# Side-chain substitutions in a minibinder against a DUF4065 protein

The target was a bacterial DUF4065 domain-containing protein.

Target sequence: MSTAVPPSTIKISGPLTRGDLLLLLYWFSDTNRVPEVVGIQGLSRLTRLSLILGDELGLRRTIDPFFEYHRTPAGGIASADVWSELLALRAYQVLKPLPSDEPMPPEEIEERRYLLEHHIPAHERSHYPLPTYFERDVLTNKGTFFAAKREDQTIQRWIAVFKTTPELNQLPLSDLTARALPLLGAHAAR

Starting binder sequence: FEITIEQLVKIYKFLKDEDAFDDDDDDDEDDKEVKELLEHIGFGELLNLFKENHPVIQDELRKQ

A model of the two together, with the target as the first chain:
């Protein structure tokens, strides 16, 4: 642990990170931008939103590291990186899940199982939950503090793109998948 | 702008507290210091710092 010399100070740089992208997706997720109701239901939806808006903003090329995405055998889109970042946002109580008795949809289950089998080491799998219910994550008071501050630091062109989040978040998952699939692999049409 | 590892650990402890942003402003000097630092640091950067410094943070927590 202490065999390496730790740095005495850490320089704060301030650039947008992939965690900030998720924070802003949650902040813009409701049409009315009411903090107590802004939220995204499920990892599969969050994954597709992060890919769509991350691509639109050019962040897949400028944030290092950005999220890695995979096409699943069932035709879905999954990312262990997005799942890990979501869990971090929950762990620091930036997000909280609202209670739900809605069963988790098959797509959500399939994508999480795919990640557990192929992209998450066996010794880490206990850290990645398979909940029974389809939870919606919402911003906490702590989350709104950081999100509002981050919005103030974000350039106006990016704000315009983030403002499309509510319309995207209202689409069926199948429509989000259709929009996101062409973006896998970062292929530009000629 | 720079922070020390001790300051990063204070921020970590503050953010793990479920009541960190309650309206009680009678916080001790450490909480006041953290709130001032948070005016300059975005959450995404904090997450990266926590990941990058996880072993050092855990060592410092064990000393306390």
């Amino acid at each position: 642990m202490s065999t390496a010399v730790p740095p005495s100070t850490i320089k704060i740089s301030g650039p947008l990170t992939r965690g900030d992208l998720l924070l802003l997706l949650y902040w813009f997720s409701d049409t009315n931008r009411v903090p107590e109701v802004v939220g995204i239901q499920g990892l599969s939806r969050l994954t597709r939103l992060s890919l769509i808006l991350g691509d639109e903003l050019g962040l897949r090329r400028t944030i290092d590291p950005f999220f890695e995405y995979h096409r699943t055998p069932a035709g879905g889109i999954a990312s262990a990186d997005v799942w890990s970042e979501l869990l971090a946002l929950r762990a620091y109580q930036v997000l909280k899940p609202l209670p739900s008795d809605e069963p988790m949809p098959p797509e959500e289950i399939e994508e999480r199982r795919y990640l557990l089998e192929h992209h998450i080491p066996a010794h880490e799998r206990s850290h990645y939950p398979l909940p029974t219910y389809f939870e919606r994550d919402v911003l906490t008071n702590k989350g709104t503090f950081f999100a509002a501050k981050r919005e103030d630091q974000t350039i106006q062109r990016w704000i315009a793109v983030f403002k499309t989040t509510p319309e995207l978040n209202q689409l069926p998952l199948s429509d989000l998948t259709a929009r996101a699939l062409p973006l896998l692999g970062a292929h530009a049409a000629r | 702008f720079e922070i020390t590892i001790e300051q990063l650990v204070k921020i970590y402890k503050f953010l793990k507290d479920e009541d960190a942003f309650d309206d009680d402003d009678d916080d001790d000097e450490d909480d006041k210091e953290v709130k001032e630092l948070l005016e300059h640091i975005g959450f995404g950067e904090l997450l990266n710092l926590f990941k990058e410094n996880h072993p050092v943070i855990q060592d410092e927590l064990r000393k306390q």

All structures and binding outcomes described here were computed, and none was measured.

## 1. D17E

The first mutant lengthened an acidic side chain in a binder loop, where D17 formed a backbone hydrogen bond to target K142. Set against the starting design, which served as the baseline, D17E was predicted to be an equivalent binder.

E17 kept the hydrogen bond. Binder F21 gained contact with target F146, while binder K16 and E18 lost their backbone hydrogen bonds to target Q93. Because position 17 engaged the target through its main chain, an extra methylene probably mattered little. The baseline was unchanged.

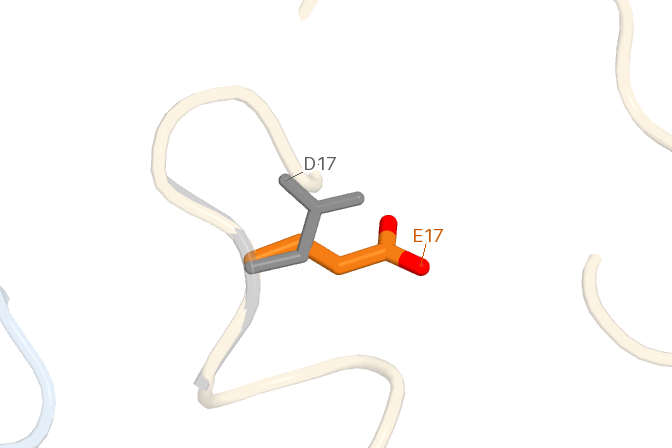
The D17E substitution, with the old side chain in gray and the new one in orange; target residues, blue in the close-ups, were too distant to be drawn here. The close-ups each come from a single predicted structure, whose polar contacts are dashed; the text goes by what most predictions agree on, which may be fewer bonds.

## 2. K51R

In the binder's third helix, K51 formed a salt bridge with target E85 and lay near the like charge of target R18. When K51R was introduced, predicted binding improved.

R51 preserved the salt bridge, and the close approach to R18 was absent from this model. Binder E39 gained a backbone hydrogen bond to target Q153, although binder K16 lost hydrogen bonds to target A91 and Q93, and binder E18 lost its bond to Q93. Arginine spreads its charge over a planar group with several hydrogen-bond donors, which may have suited the E85 carboxylate better than the amine of lysine. This mutant became the baseline.

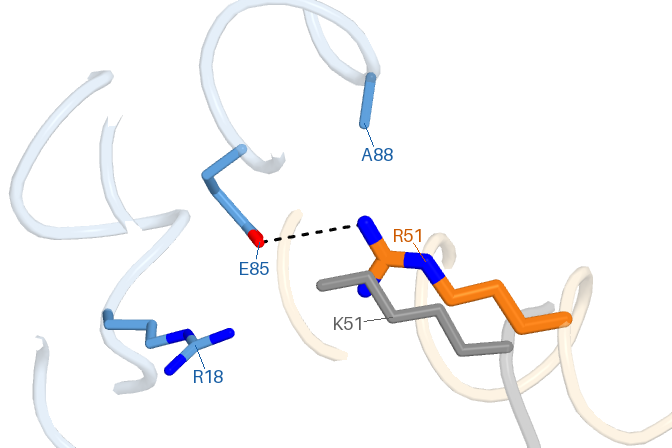
The K51R substitution beside target R18, E85 and A88.

## 3. F43W

Binder F43, also in the third helix, rested against target L89, Y92, V94 and F146. With F43W, the binder was expected to bind the target equally well.

Tryptophan touched the same residues. This hydrophobic patch apparently had room for a larger ring but offered it no additional partner. The baseline kept F43.

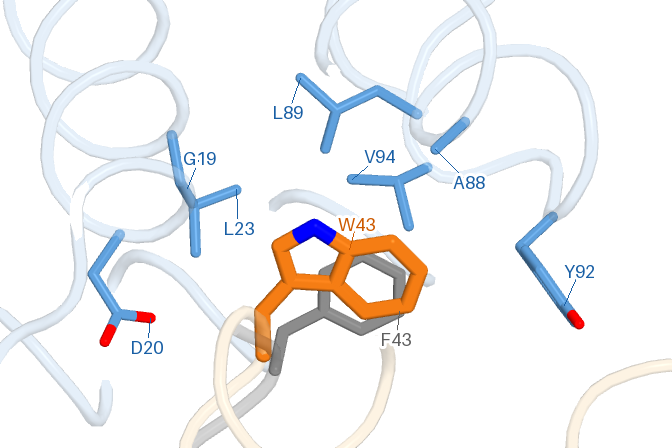
The F43W substitution among target G19, D20, L23, A88, L89, Y92 and V94.

## 4. F50H

Farther along that helix, binder F50 lay against the ring of target Y92. Predicted binding strength for F50H was far lower than for the baseline.

The mutant could not be placed reliably on the target, so no new contacts could be assigned. Histidine is aromatic, but it is smaller and much more polar than phenylalanine. The result suggested that Y92 needed a nonpolar partner here, although a disturbance of the binder's own core was also possible. The substitution was discarded.

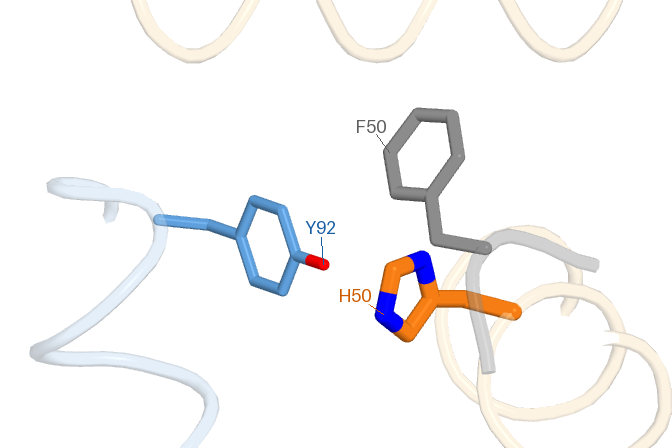
The F50H substitution with target Y92.

## 5. I41A

Binder I41, in the loop between the second and third helices, touched target I12. Under I41A, the modelled interface became weaker.

Alanine still reached I12. Binder K16 regained its backbone hydrogen bond to target Q93, and binder E39 lost its bond to target Q153. These changes did not clearly explain the decline, but a methyl group buries less nonpolar surface than isoleucine and may have filled the space less well. I41 was retained.

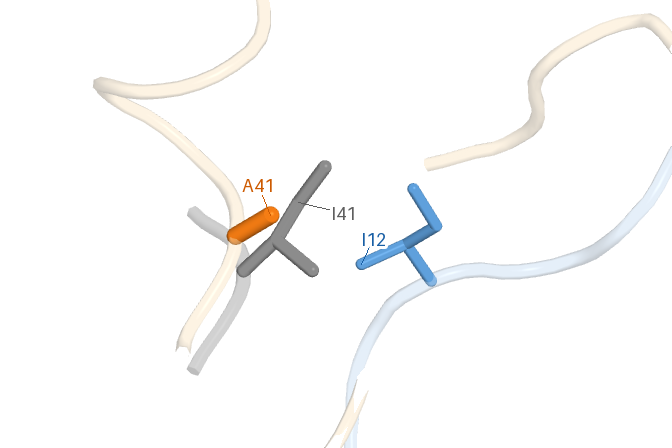
The I41A substitution next to target I12.

## 6. L15M

In the binder's first helix, L15 contacted target F146 and made a backbone hydrogen bond to target K142. The L15M mutant's predicted engagement with the target intensified greatly.

M15 kept both interactions and also lay against target Y92 and K142. Binder F14 and I41 gained backbone hydrogen bonds to target K142 and K149, respectively. Binder E39 met target F145 while giving up its salt bridge to K149 and its bond to target Q153.

Methionine is as nonpolar in character as many buried side chains, yet it is unbranched and flexible. It probably fitted between the rings of Y92 and F146 more readily than the forked end of leucine. L15M joined K51R in the baseline.

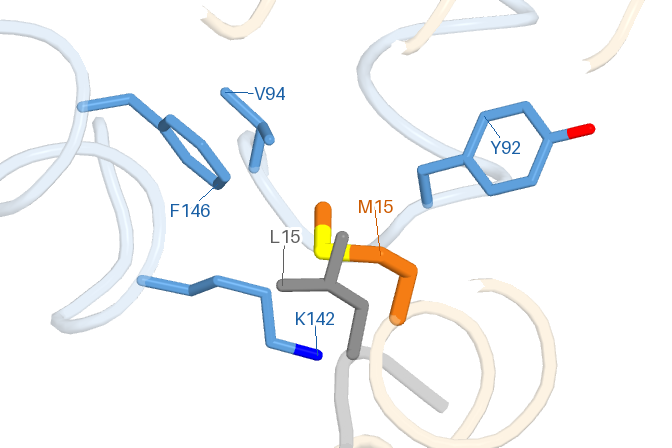
The L15M substitution among target Y92, V94, K142 and F146.

## 7. D22F

D22, in an acidic loop of the binder, only grazed target N141. Set against the baseline, D22F was predicted to be a stronger binder.

F22 lay against target K142, F145 and F146, and its backbone formed a hydrogen bond to N141. Binder F14 and A20 also gained interactions with K142. In exchange, binder F21 left K142 and F145, and binder L38 left F145.

The new ring thus partly took over from its neighbors. The two target phenylalanines and the hydrocarbon stem of the lysine likely made better surroundings for an aromatic group than for a carboxylate. D22F was carried forward, giving the baseline L15M/D22F/K51R.

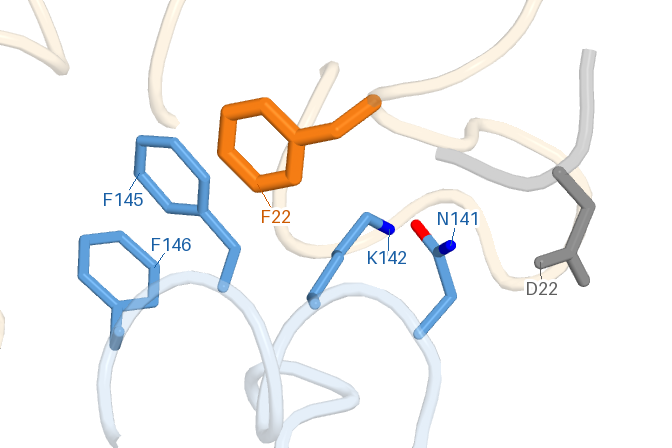
The D22F substitution near target N141, K142, F145 and F146, with the old binder overlaid on the new pose.

## 8. L38Q

In the binder's second helix, L38 touched target F146 and formed a backbone hydrogen bond to target K149. When L38Q was introduced, computed binding weakened.

Q38 lost both interactions and met target F145 instead. Binder E39 recovered its salt bridge with K149, but binder F21 and F22 lost their interactions with target N141, and F22 also withdrew from target K142. A polar amide was probably a poor replacement for leucine beside these aromatic rings, and the salt bridge evidently did not compensate. The baseline kept L38.

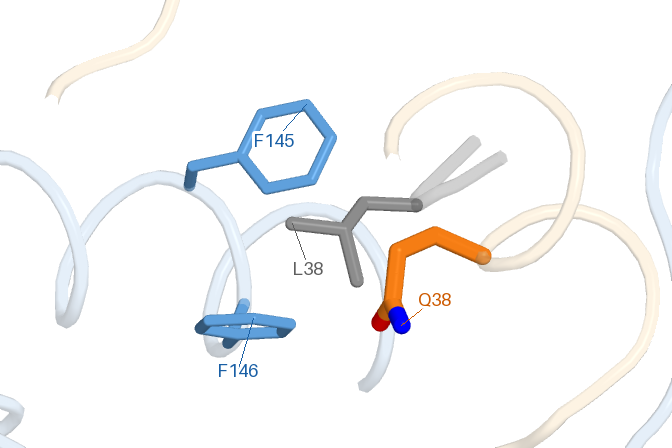
The L38Q substitution beside target F145 and F146.

## 9. G42L

Binder G42, in the loop before the third helix, made only marginal contact with target I10, F146 and K149. With G42L, the binder was predicted to bind about as well as before.

Leucine reached target R150. Binder L46 gained contact with target F146, while binder L47 lost contact with target A88. The site accepted a side chain, but the gains and losses may have offset each other. G42 stayed in the baseline.

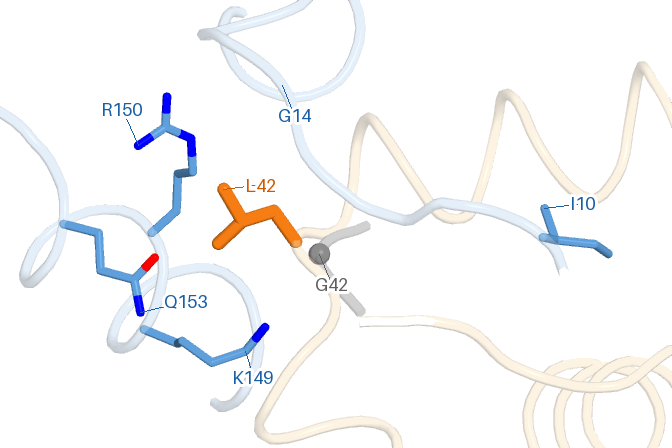
The G42L substitution with target I10, G14, K149, R150 and Q153.

## 10. F1M

At the binder's N-terminus, F1 shared a main-chain hydrogen bond with target S8. Predicted binding strength for F1M was level with the baseline.

M1 rested against target I10 instead. Both partners were loop residues near chain ends, where flexibility may have allowed one modest interaction to replace another. The substitution was not adopted.

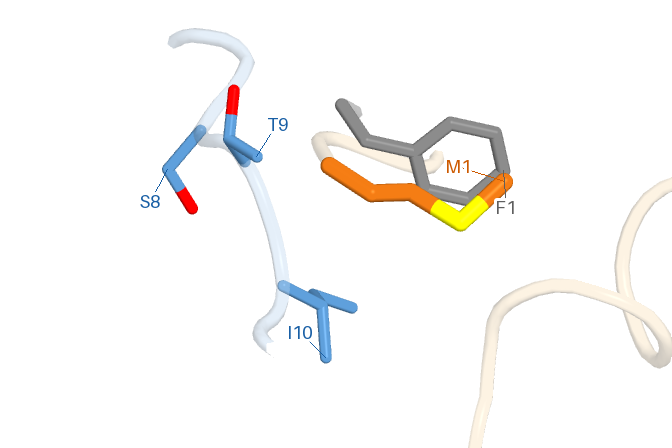
The F1M substitution alongside target S8, T9 and I10.

## 11. I5Q

Binder I5, early in the first helix, brushed target T3. Under I5Q, the modelled interface became neither stronger nor weaker.

Both Q5 and binder L8 came into contact with target I10. These additions brought no predicted benefit, and the tolerance of an amide suggested that the site did not depend on hydrophobic burial. The baseline was left as it was.

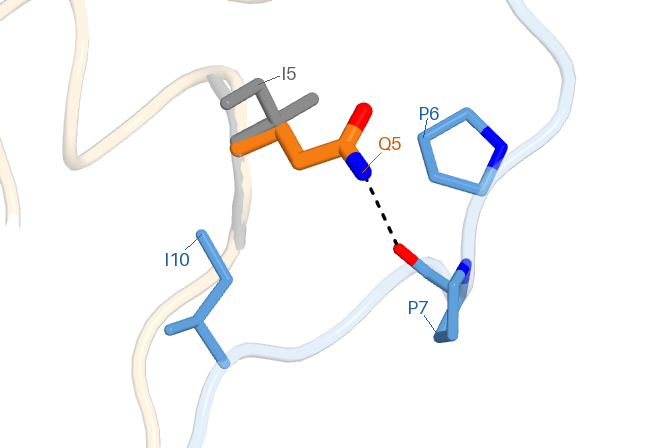
The I5Q substitution near target P6, P7 and I10, with the old binder superimposed on the new pose.

## 12. I5V

This mutant shortened the same isoleucine, with its faint contact to target T3, by one carbon. The I5V mutant's predicted engagement with the target remained steady.

Valine skimmed target T3, A4, P7, S8 and I10 without settling firmly against any. Since isoleucine, glutamine and valine all performed alike, position 5 appeared to be peripheral. I5 was retained.

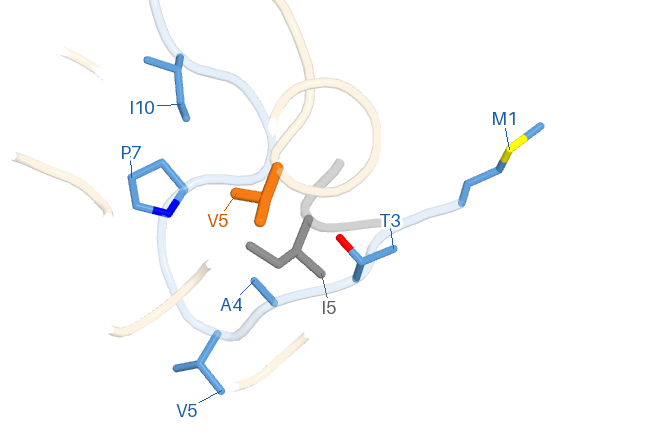
The I5V substitution with target M1, T3, A4, V5, P7 and I10.

## 13. M15Q

Binder M15 lay against target Y92, K142 and F146, and its backbone was hydrogen-bonded to K142. Compared with the baseline, M15Q was predicted to be a far weaker binder.

Q15 kept the Y92 contact and the backbone bond, and added a side-chain hydrogen bond to K142, but it no longer nestled against K142 or F146. Binder F14 lost its hold on K142, and binder K16 lost contact with Y92, while binder F21 moved onto target K142, F145 and F146.

Glutamine resembles methionine in length and flexibility, so polarity was the likely cause. Taken with the leucine result, this suggested that position 15 needed both a nonpolar surface and an adaptable shape. M15 remained in the baseline.

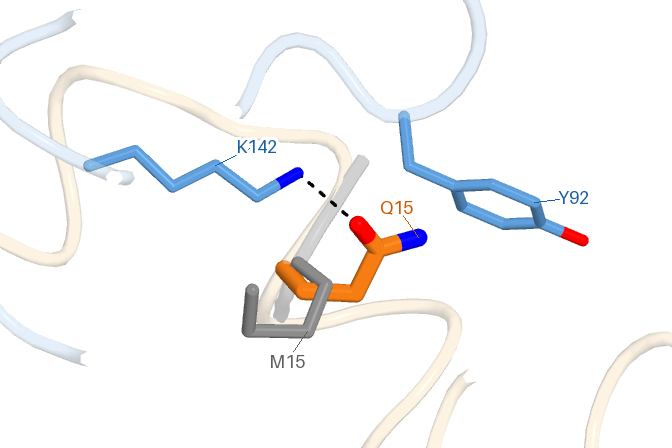
The M15Q substitution with target Y92 and K142, with the old binder overlaid on the new pose.

## 14. N53R

N53, in the binder's third helix, had no persistent contact with the target. When N53R was introduced, predicted binding stayed about the same.

The longer side chain reached target I10 but formed no salt bridge. A contact with this loop, with no acidic partner for the new charge, probably contributed little. The substitution was not carried forward.

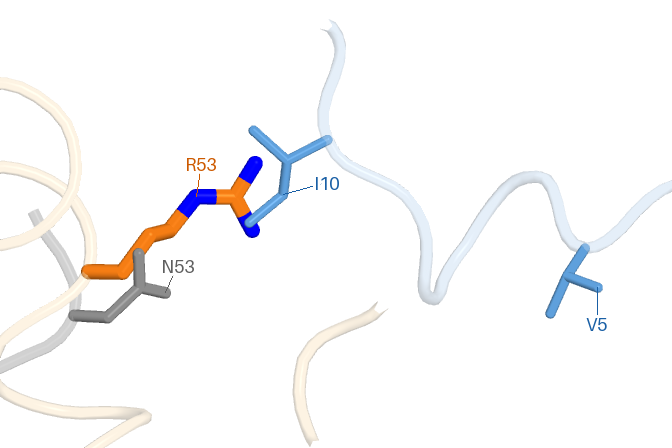
The N53R substitution near target V5 and I10.

## 15. F43I

In the baseline, binder F43 touched target L89, V94 and F146. With F43I, the binder was expected to bind the target just as well.

I43 kept V94 and F146 and exchanged L89 for target L23, while binder L47 picked up L89. Binder E45 gained hydrogen bonds to target S13. Binder R51 also moved away from target R18, a like-charge approach that had reappeared in the baseline. The similar outcomes for phenylalanine, tryptophan and isoleucine suggested that this patch accepted varied hydrophobic shapes and did not require a ring. The baseline kept F43.

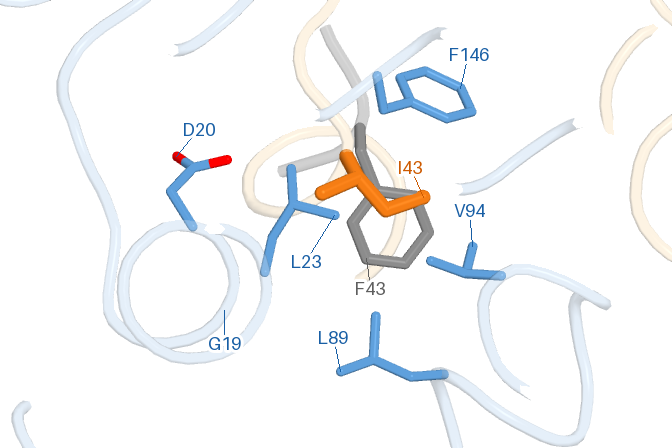
The F43I substitution among target G19, D20, L23, L89, V94 and F146.

## The resulting design

The best design was L15M/D22F/K51R. It was predicted to bind far better than the starting design, and its interface was modelled with confidence.

Final binder sequence: FEITIEQLVKIYKFMKDEDAFFDDDDDDEDDKEVKELLEHIGFGELLNLFRENHPVIQDELRKQ

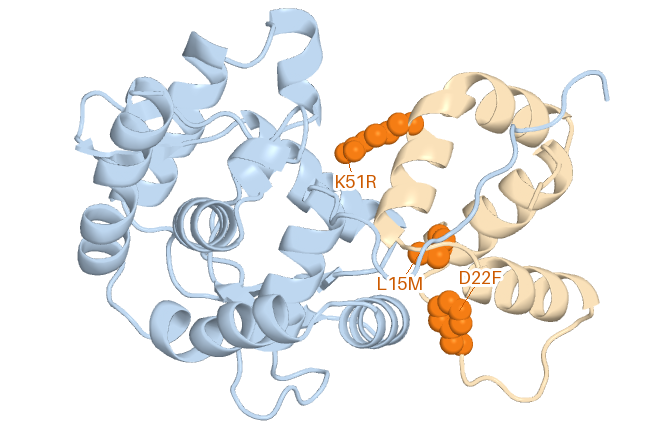
The whole final complex, with the target in pale blue, the binder in pale orange and the side chains that differ from the start as orange spheres.

## What the predictions favored

The predictions favored nonpolar coverage of target Y92 and of the helical face carrying K142, F145 and F146. Methionine at binder position 15 spanned both regions. Phenylalanine at 22 and leucine at 38 covered the helical face, and phenylalanine at 50 met Y92. Position 41 did better with isoleucine than alanine, while position 43 accepted any of the large hydrophobic residues tried. At position 51, arginine was preferred to lysine opposite target E85. Its proximity to target R18 persisted in the final model, so relief of that repulsion was an unlikely explanation.

Binder backbone hydrogen bonds to target D20, Q93, N141, K142 and K149 surrounded these contacts. Binder Y12, K16 and L47 also touched Y92, but their side-chain preferences were not tested. The substitutions tried at binder positions 1, 5, 17, 42 and 53 made little predicted difference.

The changes to avoid were polar replacements at binder positions 15, 38 and 50, and truncation at 41. In these models, a new hydrogen bond or salt bridge did not make up for lost hydrophobic contact with the target's aromatic residues.